Interviewer: The target is a Knr4/Smi1-like domain-containing protein from Gammaproteobacteria: MNSIDLFVKNWGSKSVMVPIKDHDIKELESKLNIFVPDSYKYLISTYGLVHTPNVLTKICDLSSELSEVQDFLSLEDIFSLSKLYEMTGMPKGHILFASDCKGNMFCFKLTDCARQKTDVPVWFFDHDLCTVNKVSQSFIGWLEEFNAL

The starting antibody Fv, numbered sequentially along each chain, is: VH: DVQLQESGPSLVKPSQTLSLTCSVTGDFVEDHFWSWIRKFPGNRLEYMGYVYTPKLPGYNPSLKSRISITRDTSKNQYYLDLNSVTTEDTATYYCANLKRQYWGQGTLVTVSA VL: DIVLTQSPATLSVTPGNSVSLSCRASQSVKPFLHWYQQKSHESPRLLIKYFALRESGIPSRFSGSGSGTDFTLSINSVETEDFGMYFCQQSFKQIYTFGGGTKLEIK

Designer: Every structure and outcome here is predicted by a model, with no binding measured.

Interviewer: What does heavy F28Y/D31F do? F28 rests against target K14, while D31 touches target H51 and P53, its backbone hydrogen-bonding to H51.

Designer: The variant ranks far worse, and the model cannot place it reliably. Trading a small acid for a hydrophobic ring may be the problem, but neither mutation can be singled out.

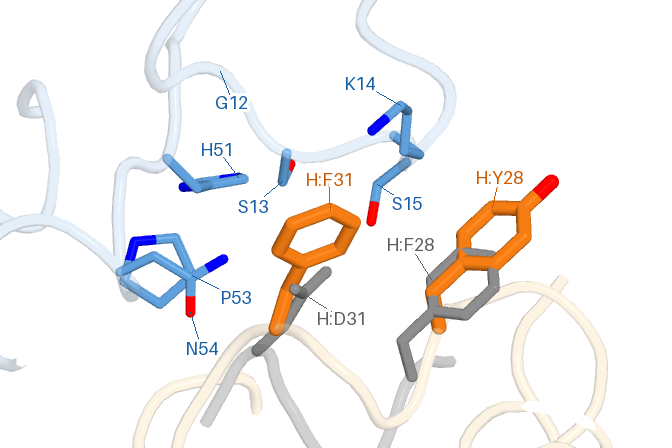
Heavy F28Y/D31F near target K14, H51 and P53, with old side chains gray, new ones orange and target residues blue. Throughout, dashed lines are the polar contacts of just the one model drawn; the text goes by what most predictions agree on, which may be fewer bonds.

Interviewer: What about heavy H32S with light K30H? The original residues touch target H51 and T88, respectively.

Designer: Predicted affinity falls sharply. Heavy S32 makes no consistent contact, and light H30 meets target M87. Heavy D31 loses its bond to target H51, and heavy R100 its salt bridge to target D71, suggesting a disturbance beyond the mutated sites.

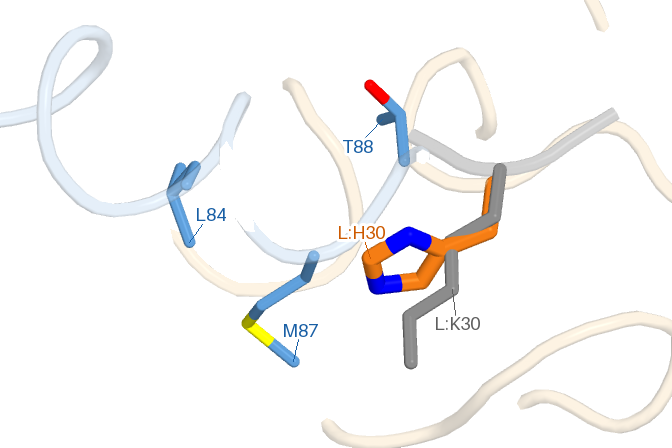
Light K30H beside target L84, M87 and T88.

Interviewer: And heavy D31N with light F51L? D31 sits against target H51 and P53, and F51 against target L84.

Designer: It comes out behind in the prediction. Heavy N31 keeps those contacts and adds a hydrogen bond to target S15, while light L51 trades target L84 for M87. Losing the charge or the ring may outweigh the added bond.

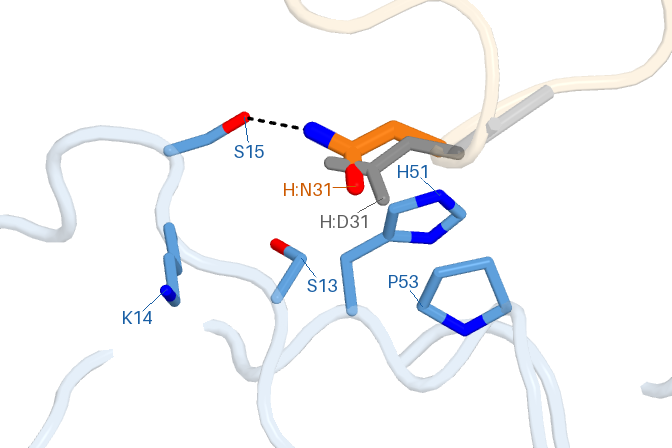
Heavy D31N near target S15, H51 and P53.

Interviewer: Heavy R100 forms a salt bridge with target D71. How does R100S fare?

Designer: It ranks about the same. Serine has no stable contact, so the bridge appears dispensable, perhaps because pairing the charges barely repays stripping away their water. The starting design remains the baseline.

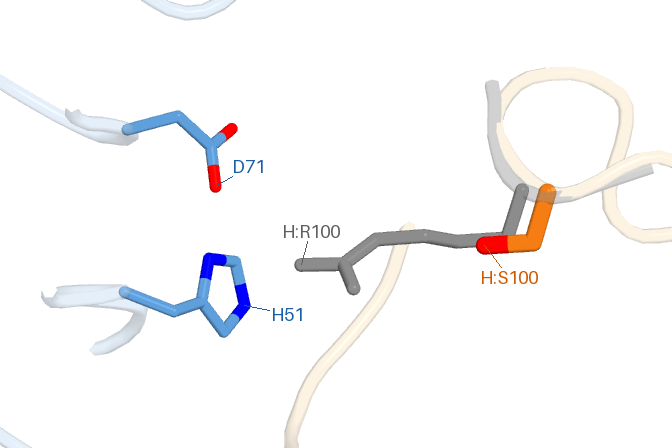
Heavy R100S with target H51 and D71.

Interviewer: What happens with heavy F28Y and light F92Y? These phenylalanines lie against target K14 and H127, respectively.

Designer: The variant ranks better and becomes the baseline. Both rings keep their partners, and light Y92 adds a hydrogen bond to target D128. Gaining a polar contact without sacrificing packing plausibly helps, though the mutations' contributions cannot be separated.

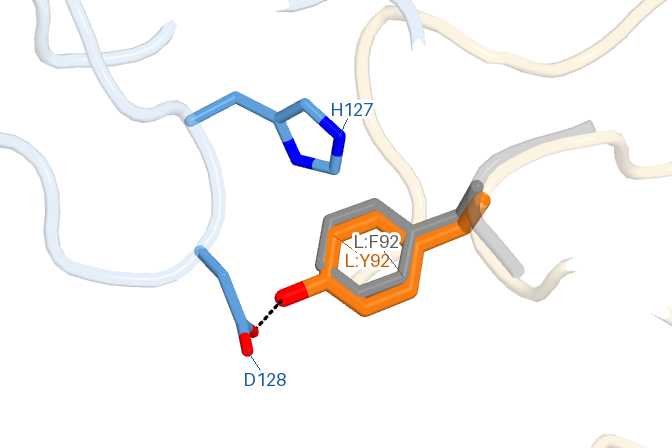
Light F92Y beside target H127 and D128.

Interviewer: Heavy D27 grazes target S15, and heavy H32 leans on target H51. What does D27G/H32R do?

Designer: It ranks far worse, with no dependable binding arrangement to inspect. Glycine might loosen the loop, or arginine might fit poorly where histidine sits, but both are conjecture.

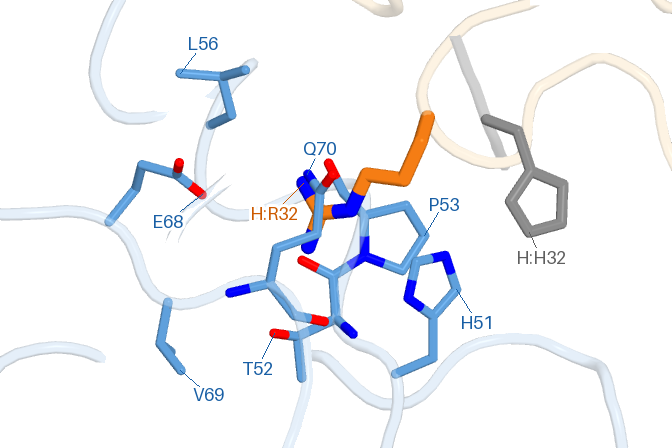
Heavy H32R laid onto the baseline's pose, near target H51, P53 and Q70.

Interviewer: What about heavy Y28D, replacing the ring against target K14?

Designer: Predicted affinity falls steeply. Aspartate hardly reaches K14, and heavy E30 loses its salt bridge to that lysine, although heavy D31 gains a hydrogen bond to target S13. A ring along lysine's hydrocarbon stem seems more useful here than an opposite charge.

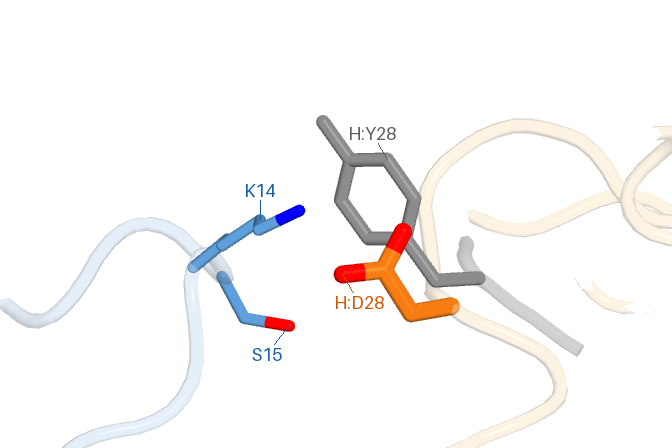
Heavy Y28D near target K14 and S15.

Interviewer: And heavy D27H, at the position that just brushes target S15?

Designer: It comes out far behind in the prediction. Histidine also only brushes S15. Heavy D31 gains hydrogen bonds to target S13 and S15, but heavy F33 loses contact with target L56. The loop may shift at the expense of hydrophobic packing.

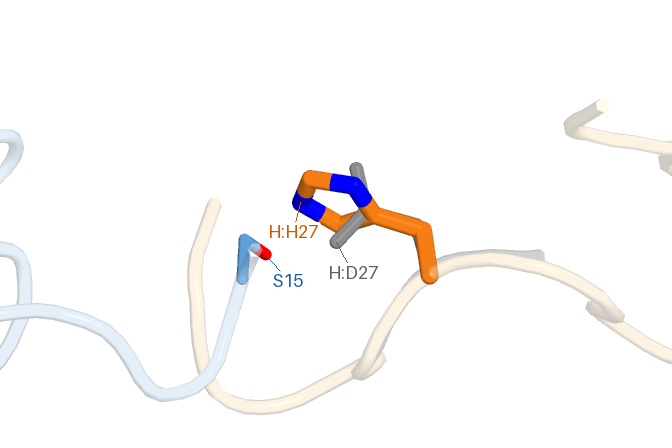
Heavy D27H beside target S15.

Interviewer: Light P31 sits against L84, Y85 and T88 on a target helix. What does P31L do?

Designer: Predicted affinity rises, and the mutation joins the baseline. Leucine touches the same residues. Light K30 gains a hydrogen bond to the backbone of target H127, while heavy K99 loses a salt bridge to target D71. Leucine may fit the helix more snugly, or removing proline may let the loop adjust.

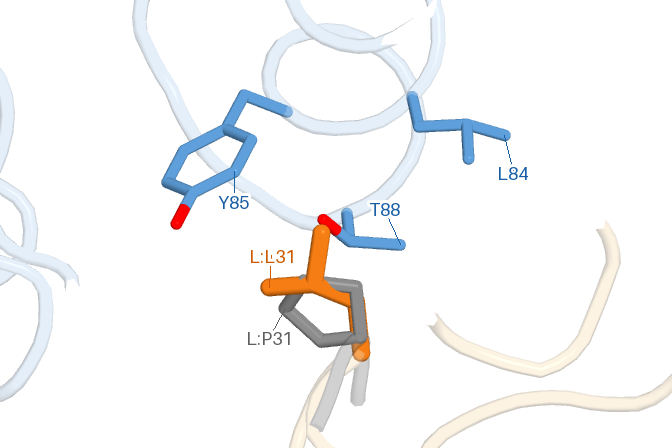
Light P31L against target L84, Y85 and T88.

Interviewer: How about heavy D31E/Y52F? D31 touches target P53 and bonds through its backbone to target H51. Y52 touches target L56 and hydrogen-bonds to P53's backbone.

Designer: This ranks better, so both mutations carry forward. Heavy E31 keeps the old contacts and reaches target S13 and K14, hydrogen-bonding to S13 and the K14 backbone. Heavy F52 gives up its hydrogen bond but lies against P53 and L56. Glutamate's extra reach is a plausible cause, though phenylalanine may contribute.

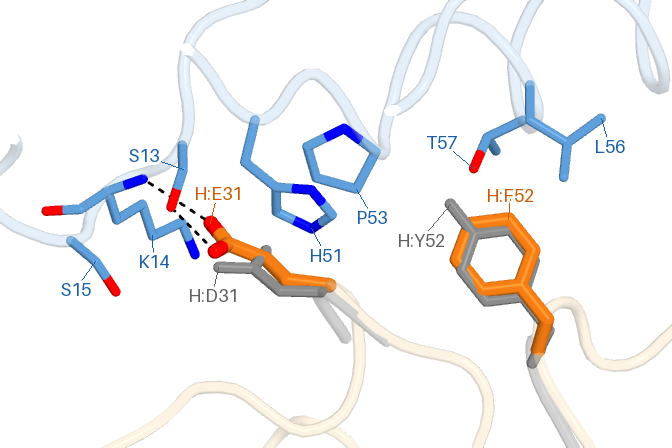
Heavy D31E/Y52F with target S13, K14, H51, P53 and L56.

Interviewer: In the framework, light K49 forms a salt bridge with target D77. What follows from K49Q?

Designer: Predicted affinity is essentially unchanged, and the baseline stays. Glutamine finds no lasting partner, suggesting that this bridge also adds little.

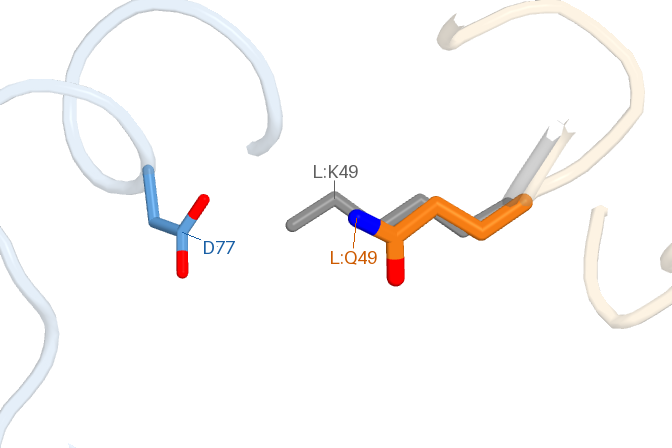
Light K49Q near target D77.

Interviewer: And heavy L56Y, where leucine contacts target C60?

Designer: It comes out about level in the prediction, so leucine stays. Tyrosine also touches C60, and its extra bulk appears tolerated without benefit.

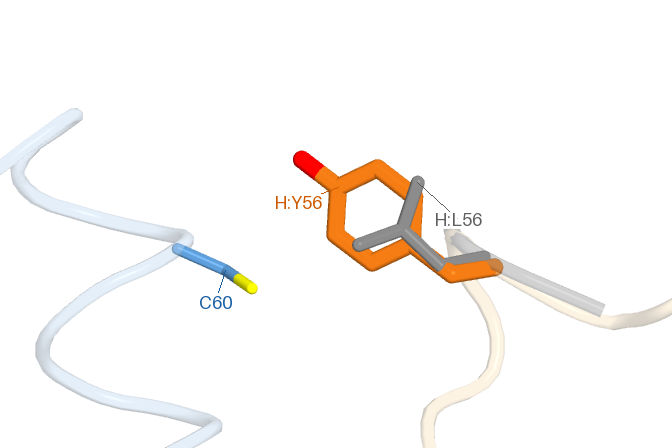
Heavy L56Y beside target C60.

Interviewer: What about light L31F/Y92W? L31 covers target L84, Y85 and T88, while Y92 touches target H127 and hydrogen-bonds to D128.

Designer: It ranks far worse. Both replacements keep their neighbours, but W92 lacks the hydrogen bond. Light K30 also loses its bond to target H127, and light F32 its contact with target Y85. Either larger side chain may crowd the surrounding loops.

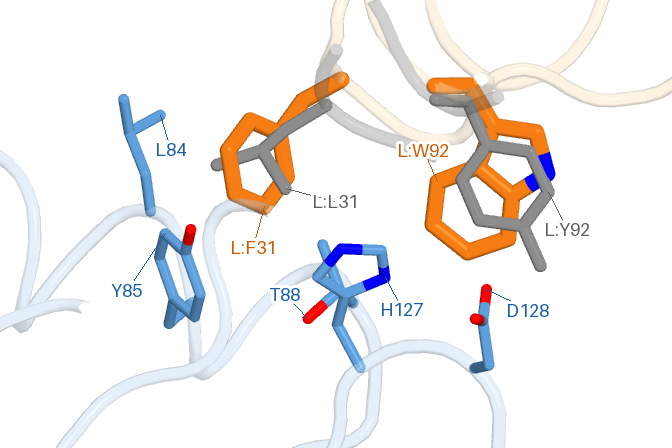
Light L31F/Y92W with target L84, Y85, T88, H127 and D128.

Interviewer: How does heavy E31M with light F51Y fare? E31 contacts target S13, K14, H51 and P53, and F51 touches target L84.

Designer: Predicted affinity falls a long way. Heavy M31 retains contact with K14, H51 and P53 but loses the hydrogen bonds to S13 and K14. Light Y51 adds target T88, and light K93 gains a salt bridge to target D128. The lost hydrogen bonds may dominate, although F51Y could share the blame.

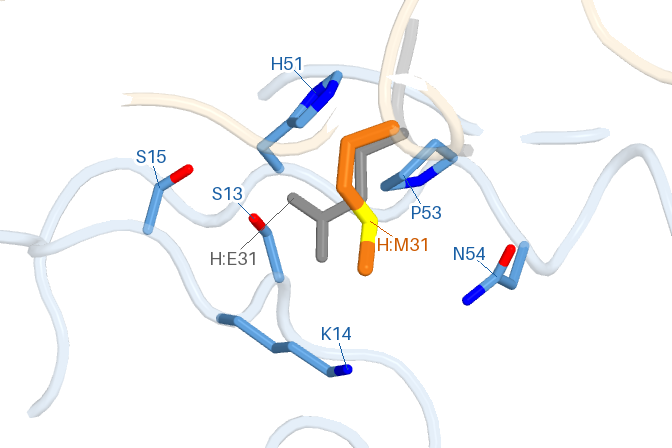
Heavy E31M near target S13, K14, H51 and P53.

Interviewer: What does heavy Y28T do, given tyrosine's contact with target K14?

Designer: The variant lands far behind in the prediction. Threonine holds no consistent contact. Heavy E31 loses its backbone bond to target H51, heavy H32 its packing there, and heavy F52 its contact with target P53. As with Y28D, the ring seems to help position its neighbours.

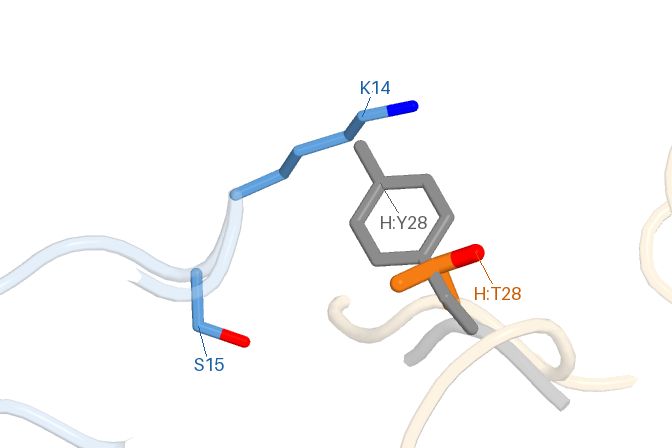
Heavy Y28T beside target K14 and S15.

Interviewer: And light Y50K, where tyrosine meets target L81?

Designer: The ranking hardly moves, and tyrosine stays. Lysine touches target L81 and Y85, light K93 gains a salt bridge to target D128, and light F32 loses Y85. These changes may cancel out.

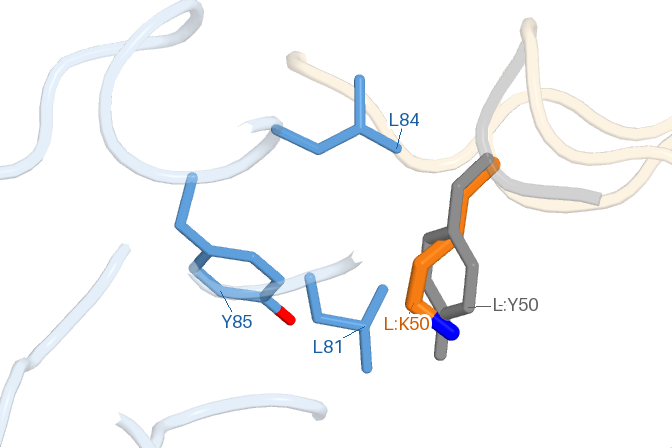
Light Y50K near target L81, L84 and Y85.

Interviewer: Which design is best overall?

Designer: The one carrying heavy F28Y/D31E/Y52F and light P31L/F92Y. It ranks far better than the start, with a confidently predicted interface: VH: DVQLQESGPSLVKPSQTLSLTCSVTGDYVEEHFWSWIRKFPGNRLEYMGYVFTPKLPGYNPSLKSRISITRDTSKNQYYLDLNSVTTEDTATYYCANLKRQYWGQGTLVTVSA VL: DIVLTQSPATLSVTPGNSVSLSCRASQSVKLFLHWYQQKSHESPRLLIKYFALRESGIPSRFSGSGSGTDFTLSINSVETEDFGMYFCQQSYKQIYTFGGGTKLEIK

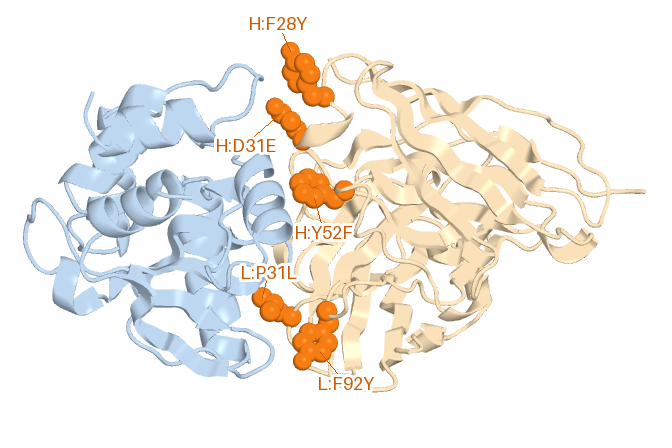
The whole final complex, with the target pale blue, the binder pale orange and side chains that differ from the start as orange spheres.

Interviewer: What does this target want from a binder?

Designer: On the heavy chain, the predictions favor an aromatic ring at 28 against target K14. They also favor glutamate at 31, reaching target S13 and K14, together with phenylalanine at 52 against target P53 and L56. Heavy H32 on target H51 and heavy F33 on target L56 and C101 complete that patch.

On the light chain, they favor leucine at 31 against target L84, Y85 and T88, beside light F32 spanning target Y85 and H127. Tyrosine at light 92 combines packing on target H127 with a hydrogen bond to D128. Of the retained mutations, only light P31L shows its benefit in isolation.

The salt bridges from heavy R100 and light K49 appear individually optional, and heavy 56 and light 50 tolerate the replacements tried. The predictions argue against small side chains at heavy 28 and histidine at heavy 27. Less certainly, because those mutations come in pairs, they disfavor removing the acid at heavy 31, replacing heavy H32, and enlarging light 31 and 92 together.